A binder at this site had to satisfy a mixed surface: strands and loops in which glutamates and arginines lay among aromatic rings and aliphatic side chains. The chemical problem was to cover the nonpolar patches without leaving the charges beside them short of partners. The target was a LytTR family transcriptional regulator from Absicoccus porci, possibly a single domain of it, and the binder was a 112-residue nanobody.

Target sequence: MKVVYEQVHEMEEESAYIRAVEKTSTIQSAIDLLKSGDGVIWCRHQNKIIRIPMHQIYYVESVDKHTYVYLMNTWYETKHRLYELENVLDPLFARCSKAMIINLRKVKQVQYEMGGRMRAELFNGEEVIISRSYVKEIKRRLDL

Starting nanobody: EVQLVESGGGLVQAGGSLRLSCVASGITFGNFKHAWYRQPPGNERDWVATISFNGQPYADSVKGRFTVSRDNAKNTLYLQMNSLEPEDTATYYCWDQRKEIWGQGTLVTVSS

Structure prediction before any mutation:
């Protein structure tokens, strides 16, 4: 199959077109991969309700019954509870503590920390702690 | 040894302002999360504000009146408290995510 990449202006909508004689399992897998980043979480910003694409989310944290969704350089509040988000967020999100869900795509590096914990640096430079009881699963997910 | 030391508390009249400081020793803050909590007399410790690399969420009761900030070069976390109300009377604690430790607290008393 011929594949062509074209960079578009940052204000333009991104898209993909696939032309094939039939939809093979390989083509279906590519379609599924491209669509996996299209999920959204509804959040509040000032007096507006906005859609936040899951692929932009770095992590989600619960504090005092408030749930915050953190992006590269900003954050929003959502009415969803952390346990609800575990059921909605795609498989590359993982719980890293009782109060936090991390997007594993955004993890730049990890290192060991005291007390059986791990320290994760995200691609935006933010650092978070992976609690002891979550380290084994996170390491498995990252193939460590 | 790792320690957090809060300071800047005191007695203030309603409508007044205070700035609290929390100095860390034995660690560097880095880009980890830090937070302020407060414990009113005879009550549970309540979350006040968090500072992270990209966000500064506040409890509803203090939003618009309190501002959290930090100076990583000085290993110091700040809480600017404006338009203080008697309900803000509490012992204020800072919290460090990396070590999961608390300071000893600084008392703020707001008189009517």
């Amino acid at each position: 199959m011929k594949v062509v990449y074209e960079q578009v202006h940052e204000m333009e909508e991104e898209s993909a077109y696939i032309r094939a004689v039939e939809k093979t399992s390989t083509i279906q897998s590519a379609i599924d991969l491209l669509k996996s980043g299209d999920g959204v979480i509804w959040c509040r910003h000032q007096n507006k309700i906005i859609r936040i694409p899951m692929h932009q989310i770095y992590y989600v944290e619960s504090v005092d019954k408030h749930t915050y969704v953190y992006l590269m350089n900003t954050w929003y509040e959502t009415k969803h509870r952390l346990y609800e988000l575990e059921n909605v967020l795609d498989p590359l999100f993982a719980r890293c503590s009782k109060a936090m869900i991390i997007n594993l795509r955004k993890v730049k590096q990890v290192q060991y920390e005291m007390g059986g914990r791990m320290r994760a640096e995200l691609f935006n430079g933010e650092e978070v702690i992976i609690s002891r009881s979550y380290v084994k699963e996170i390491k498995r997910r990252l193939d460590l | 040894e790792v320690q957090l030391v809060e300071s800047g508390g005191g007695l203030v009249q309603a409508g007044g302002s205070l700035r609290l400081s929390c100095v860390a020793s034995g660690i560097t803050f880095g880009n980890f999360k830090h937070a302020w909590y407060r414990q009113p007399p005879g009550n549970e410790r309540d979350w006040v504000a968090t500072i992270s690399f990209n966000g500064q969420p506040y409890a509803d009761s203090v939003k618009g009146r309190f501002t959290v900030s930090r100076d990583n070069a000085k290993n110091t976390l700040y809480l600017q408290m404006n338009s203080l109300e008697p309900e803000d009377t509490a012992t204020y604690y800072c919290w460090d995510q990396r070590k999961e430790i608390w300071g000893q607290g600084t008392l703020v008393t707001v008189s009517s």

All structures and outcomes were computed, and none was measured by experiment. Numbering runs sequentially along each chain and follows no antibody scheme. Each step made a swap in the baseline, the best design up to that point.

The first step was Asn54Gln in CDR2, where the asparagine hydrogen-bonded to the backbone of target Leu71 and rested against Asn73. In the model, the swap seemed to leave affinity intact. Glutamine kept both contacts, reached target Tyr59, Tyr70 and Thr74, and hydrogen-bonded to Glu126. Its greater flexibility may have offset those gains, and the baseline kept asparagine.

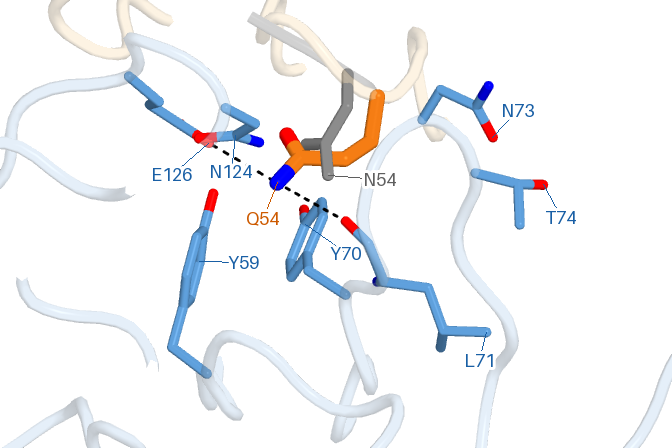
Asn54Gln near target Leu71, Asn73 and Glu126, with the old side chain gray, the new one orange and target residues blue. Here and below, any dashes link polar atoms that lie close in one sampled model; only those that persist from model to model count as bonds in the text.

Lys33Leu changed a CDR1 lysine that hydrogen-bonded to target Tyr59 and Tyr70, formed salt bridges with Glu61 and Glu126, and lay against Met100. The binder bearing leucine was predicted to stick far worse than the baseline, and could not be placed reliably. Leucine offered neither charge nor side-chain hydrogen bonds, probably leaving this acidic pocket unsatisfied.

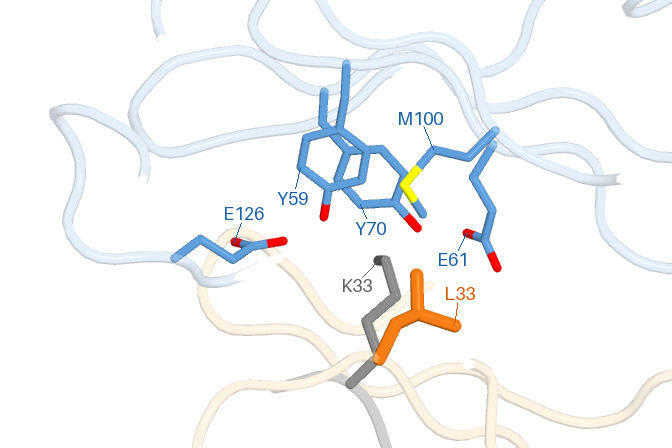
Lys33Leu among target Tyr59, Glu61, Tyr70 and Glu126.

Gly55Asn added a side chain where CDR2 only grazed target Tyr70 and Trp75. With this swap made, the binder was expected to bind worse. No dependable complex emerged, so the cause was uncertain; the loop may have needed glycine's small size or backbone freedom.

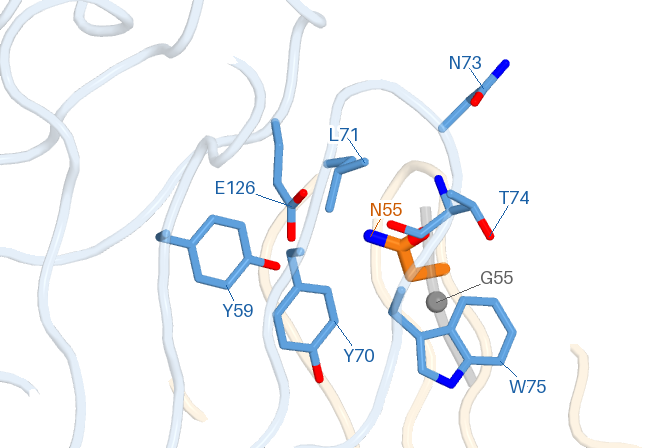
Gly55Asn beside target Tyr70 and Trp75.

Phe32Glu replaced a CDR1 ring that lay across target Arg119, Glu127 and Ile129. With glutamate, the binder's modelled grip was worse and its position unresolved. Although an acid might have paired with Arg119, it gave up a nonpolar face and risked repulsion from Glu127.

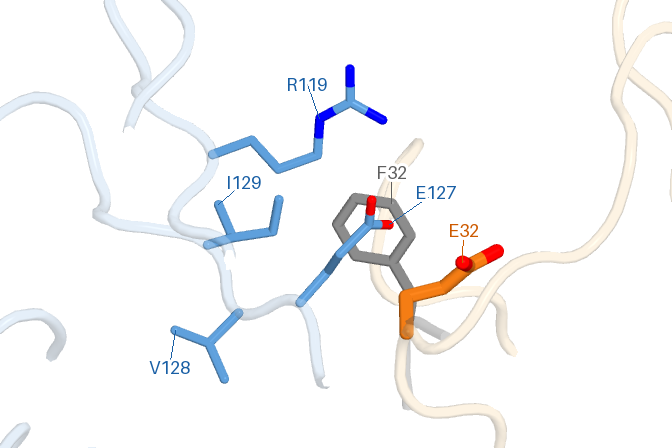
Phe32Glu with target Arg119, Glu127 and Ile129.

Pro57Arg altered a CDR2 proline that leaned on target Tyr68. The prediction rated it highly detrimental to binding and gave no trustworthy arrangement of the chains. A long, charged side chain may have been hard to accommodate against this aromatic patch.

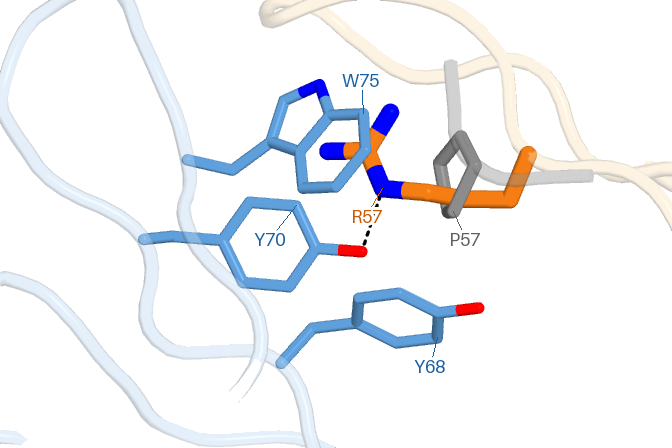
Pro57Arg near target Tyr68 and Trp75.

Pro57Val replaced the same proline, with its contact to target Tyr68. The model indicated improved binding. Valine touched both Tyr68 and Trp75, and the binder's Asn54 gained contact with target Thr74. A compact, branched hydrocarbon apparently fitted these rings better than proline or arginine. Val57 entered the baseline.

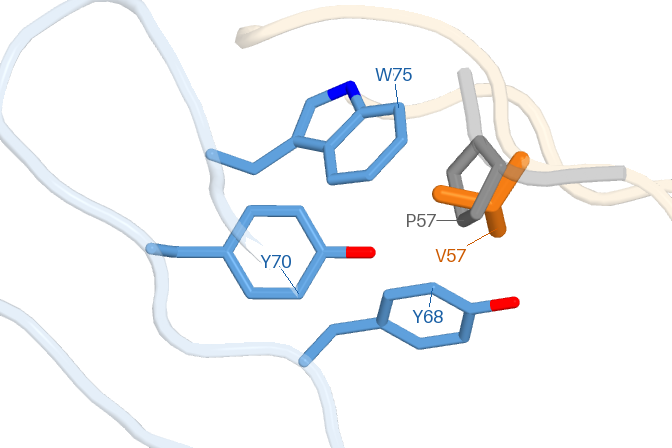
Pro57Val beside target Tyr68, Tyr70 and Trp75.

Gly55Pro returned to the CDR2 glycine, which now just brushed target Trp75. It seemed to diminish predicted affinity sharply, leaving no credible placement. Proline restricts the backbone severely, so the result was consistent with a loop that depended on conformations open to glycine.

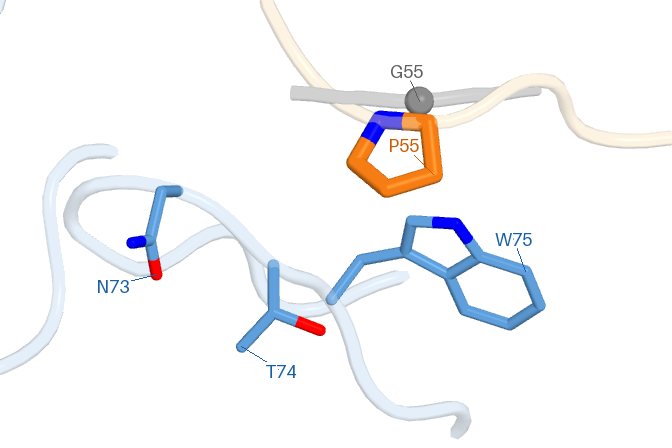
Gly55Pro near target Asn73, Thr74 and Trp75.

Gln97Asn shortened a CDR3 residue in slight contact with target Met100, Arg117, Glu127 and Ile129. The binder bearing it was computed to stick far worse, and its location on the target was uncertain. Such light contacts did not explain so large a loss.

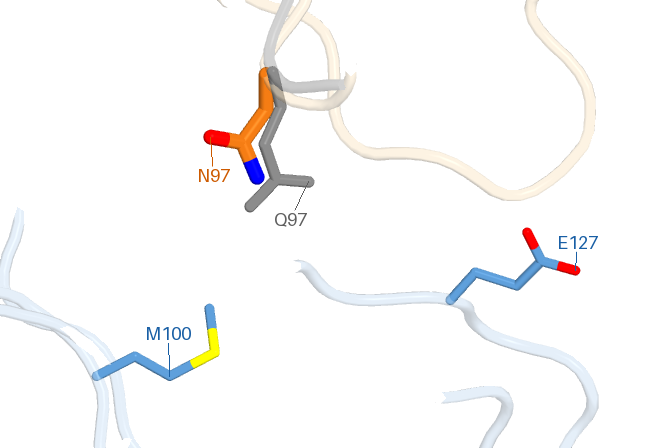
Gln97Asn with target Met100 and Glu127.

Gly55Tyr put an aromatic ring on the glycine at the edge of target Trp75. If made, this swap was expected to weaken binding greatly. The model again failed to settle on a complex. Polar, rigid and aromatic replacements had all lost, suggesting either little room for a side chain or a backbone shape that favored glycine.

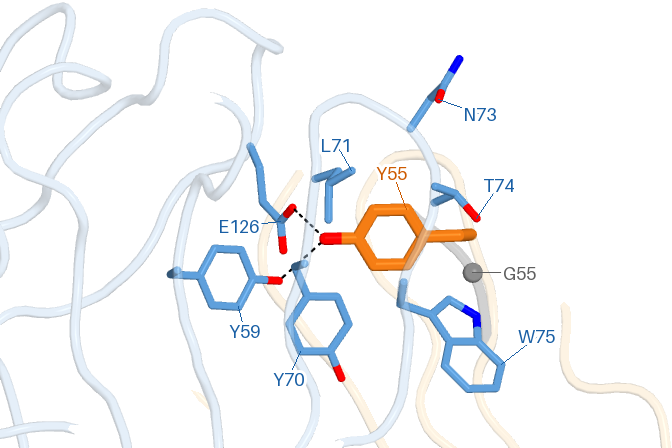
Gly55Tyr among target Tyr70, Asn73 and Trp75.

Phe53Leu exchanged a CDR2 ring that rested on target Asn124 and Glu126. With leucine, the binder was predicted to grip better. The new side chain lay against Gly125 and Glu126, and may have followed this loop-to-strand junction more closely than a flat ring could. Leu53 was carried forward alongside Val57.

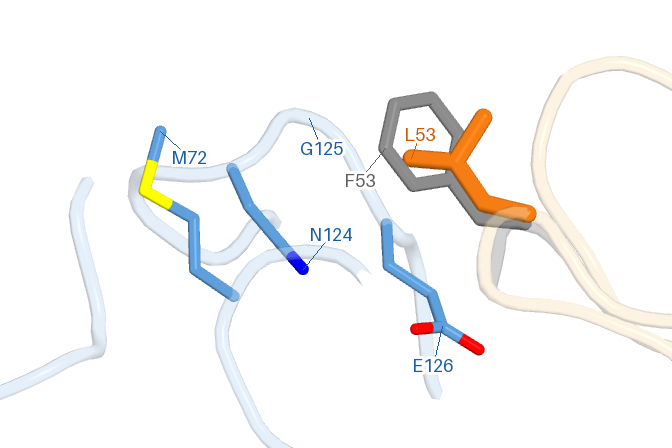
Phe53Leu against target Asn124, Gly125 and Glu126.

Phe32Tyr added a hydroxyl to the CDR1 ring, which by then covered target Arg119, Glu127, Val128 and Ile129. The model judged it likely to be detrimental to binding. Tyrosine hydrogen-bonded to Arg119 and Glu127 but lost Val128 and Ile129. Elsewhere, binder Glu100 gained a salt bridge with target Arg117, while binder Lys99 lost one with target Glu113. As with glutamate, added polarity apparently could not replace nonpolar coverage, and phenylalanine stayed.

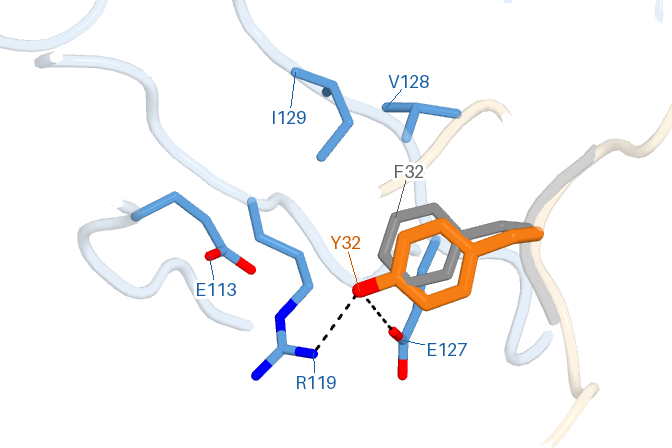
Phe32Tyr with target Arg119, Glu127, Val128 and Ile129.

Lys99Tyr changed the CDR3 lysine that formed that salt bridge with target Glu113. The computed result was improved binding. Tyrosine only skimmed Glu113 and Arg117, so its contacts did not account for the gain. Removing a positive charge near the target's arginines may have helped, especially as binder Arg98 could still pair with Glu113. Tyr99 joined the baseline.

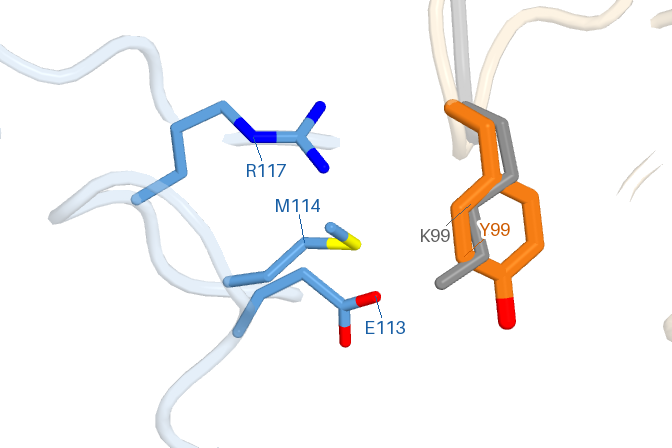
Lys99Tyr near target Glu113, Met114 and Arg117.

Leu53Val trimmed the CDR2 leucine lying against target Gly125 and Glu126. This seemed to reduce modelled affinity. Valine kept Glu126 but no longer reached Gly125, which phenylalanine had also missed. Leucine's advantage therefore probably came from its particular length and branching, and it was retained.

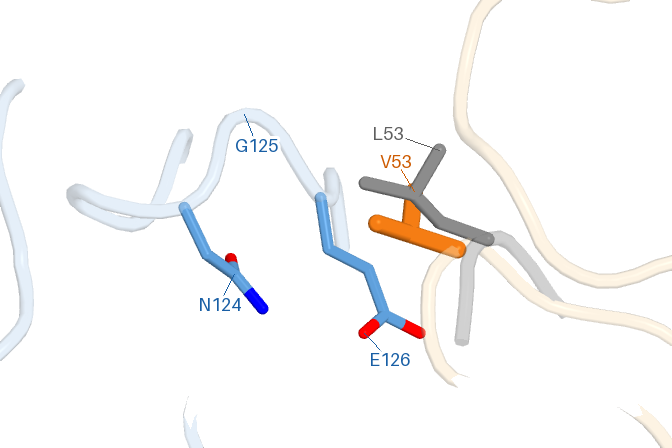
Leu53Val beside target Gly125 and Glu126.

Gln97Asn was tried again on the updated baseline, where the glutamine still lightly touched target Met100, Arg117, Glu127 and Ile129. The binder bearing it was once more predicted to stick far worse. This time a complex could be read: asparagine grazed only Arg117 and Ile129, while binder Lys33 gained packing against target Tyr70. Glutamine's extra reach may have mattered, or it may have supported CDR3, but the size of the loss remained unexplained.

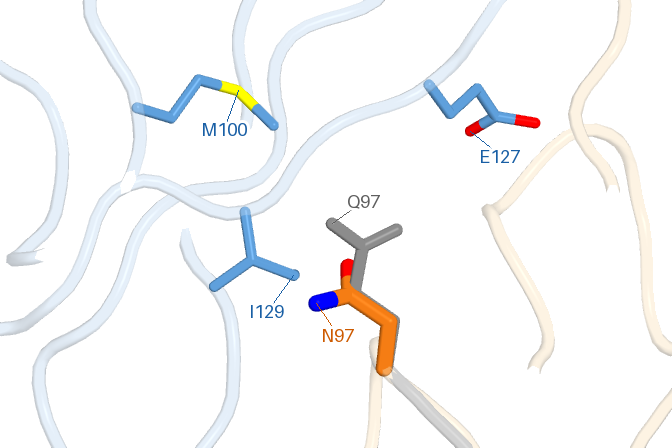
Gln97Asn near target Met100, Glu127 and Ile129.

Asn31Asp placed a charge on a CDR1 residue that rested on target Gly125, hydrogen-bonded to its backbone, and made a backbone-to-backbone bond with Glu127. With the swap made, binding was expected to be far worse. The backbone pairing survived, but the Gly125 contacts vanished and the new carboxylate sat close to Glu127. Losing the amide's hydrogen-bond donor and adding repulsion probably both contributed.

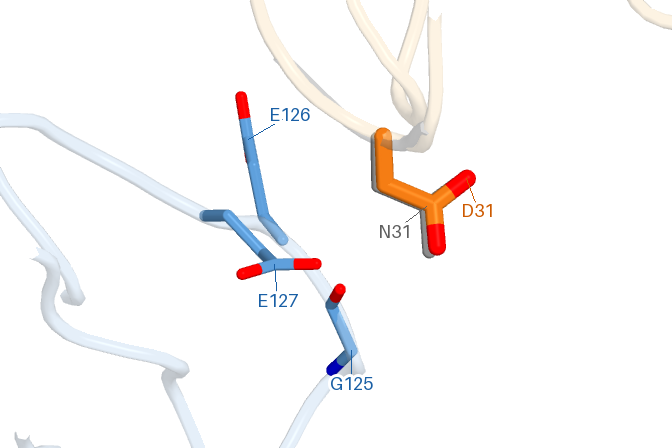
Asn31Asp with target Gly125, Glu126 and Glu127.

Asn54Tyr enlarged the CDR2 asparagine, which now hydrogen-bonded to target Glu126 and the Met72 backbone and touched Asn73. With tyrosine, the predicted grip was about the same. The ring lost those hydrogen bonds but lay against Asn73 and Asn124, and the binder's framework Trp47 picked up contact with target Tyr68. Packing apparently compensated at this tolerant position, and the baseline was unchanged.

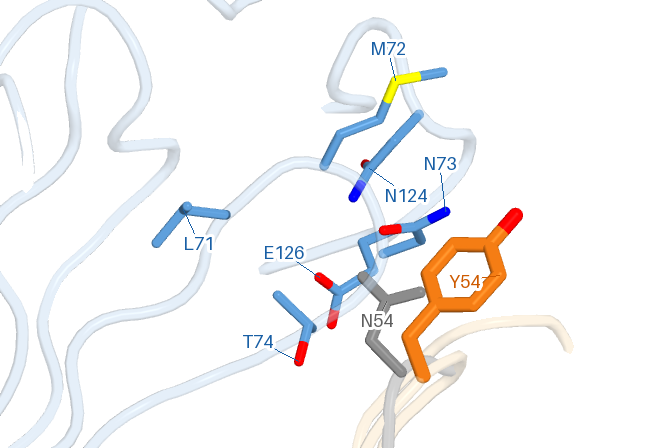
Asn54Tyr near target Met72, Asn73, Asn124 and Glu126.

The best design overall carried Phe53Leu+Pro57Val+Lys99Tyr. It was predicted to bind far better than the starting nanobody, although confidence in its modelled interface was only moderate.

Final nanobody: EVQLVESGGGLVQAGGSLRLSCVASGITFGNFKHAWYRQPPGNERDWVATISLNGQVYADSVKGRFTVSRDNAKNTLYLQMNSLEPEDTATYYCWDQRYEIWGQGTLVTVSS

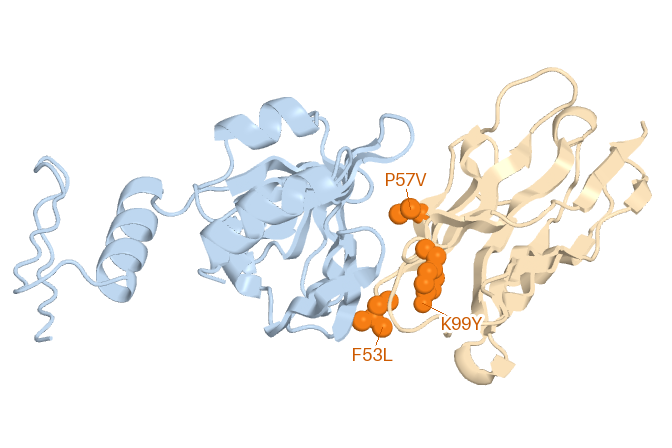
The whole final complex, with the target pale blue, the binder pale orange and the side chains that differ from the start as orange spheres.

For this target, the predictions favored a CDR1 with three distinct chemistries: a neutral amide at position 31 for the target's Gly125 backbone, phenylalanine at 32 over target Val128 and Ile129, and lysine at 33 for target Tyr59, Glu61 and Tyr70. In CDR2 they favored leucine at 53 against target Gly125 and Glu126, glycine at 55, and valine at 57 against target Tyr68 and Trp75. Position 54 accepted asparagine, glutamine or tyrosine.

In CDR3, the predictions preferred glutamine at 97 and tyrosine over lysine at 99, for reasons the contacts left open. Binder Arg98, paired with target Glu113, and binder Trp47, against target Val63 and Asp64, also formed part of the interface but were never varied. The changes to avoid, by these predictions, were acids near target Glu127, polar groups on binder position 32, loss of the Lys33 charge, a side chain at 55, arginine at 57, and shortening Leu53 or Gln97.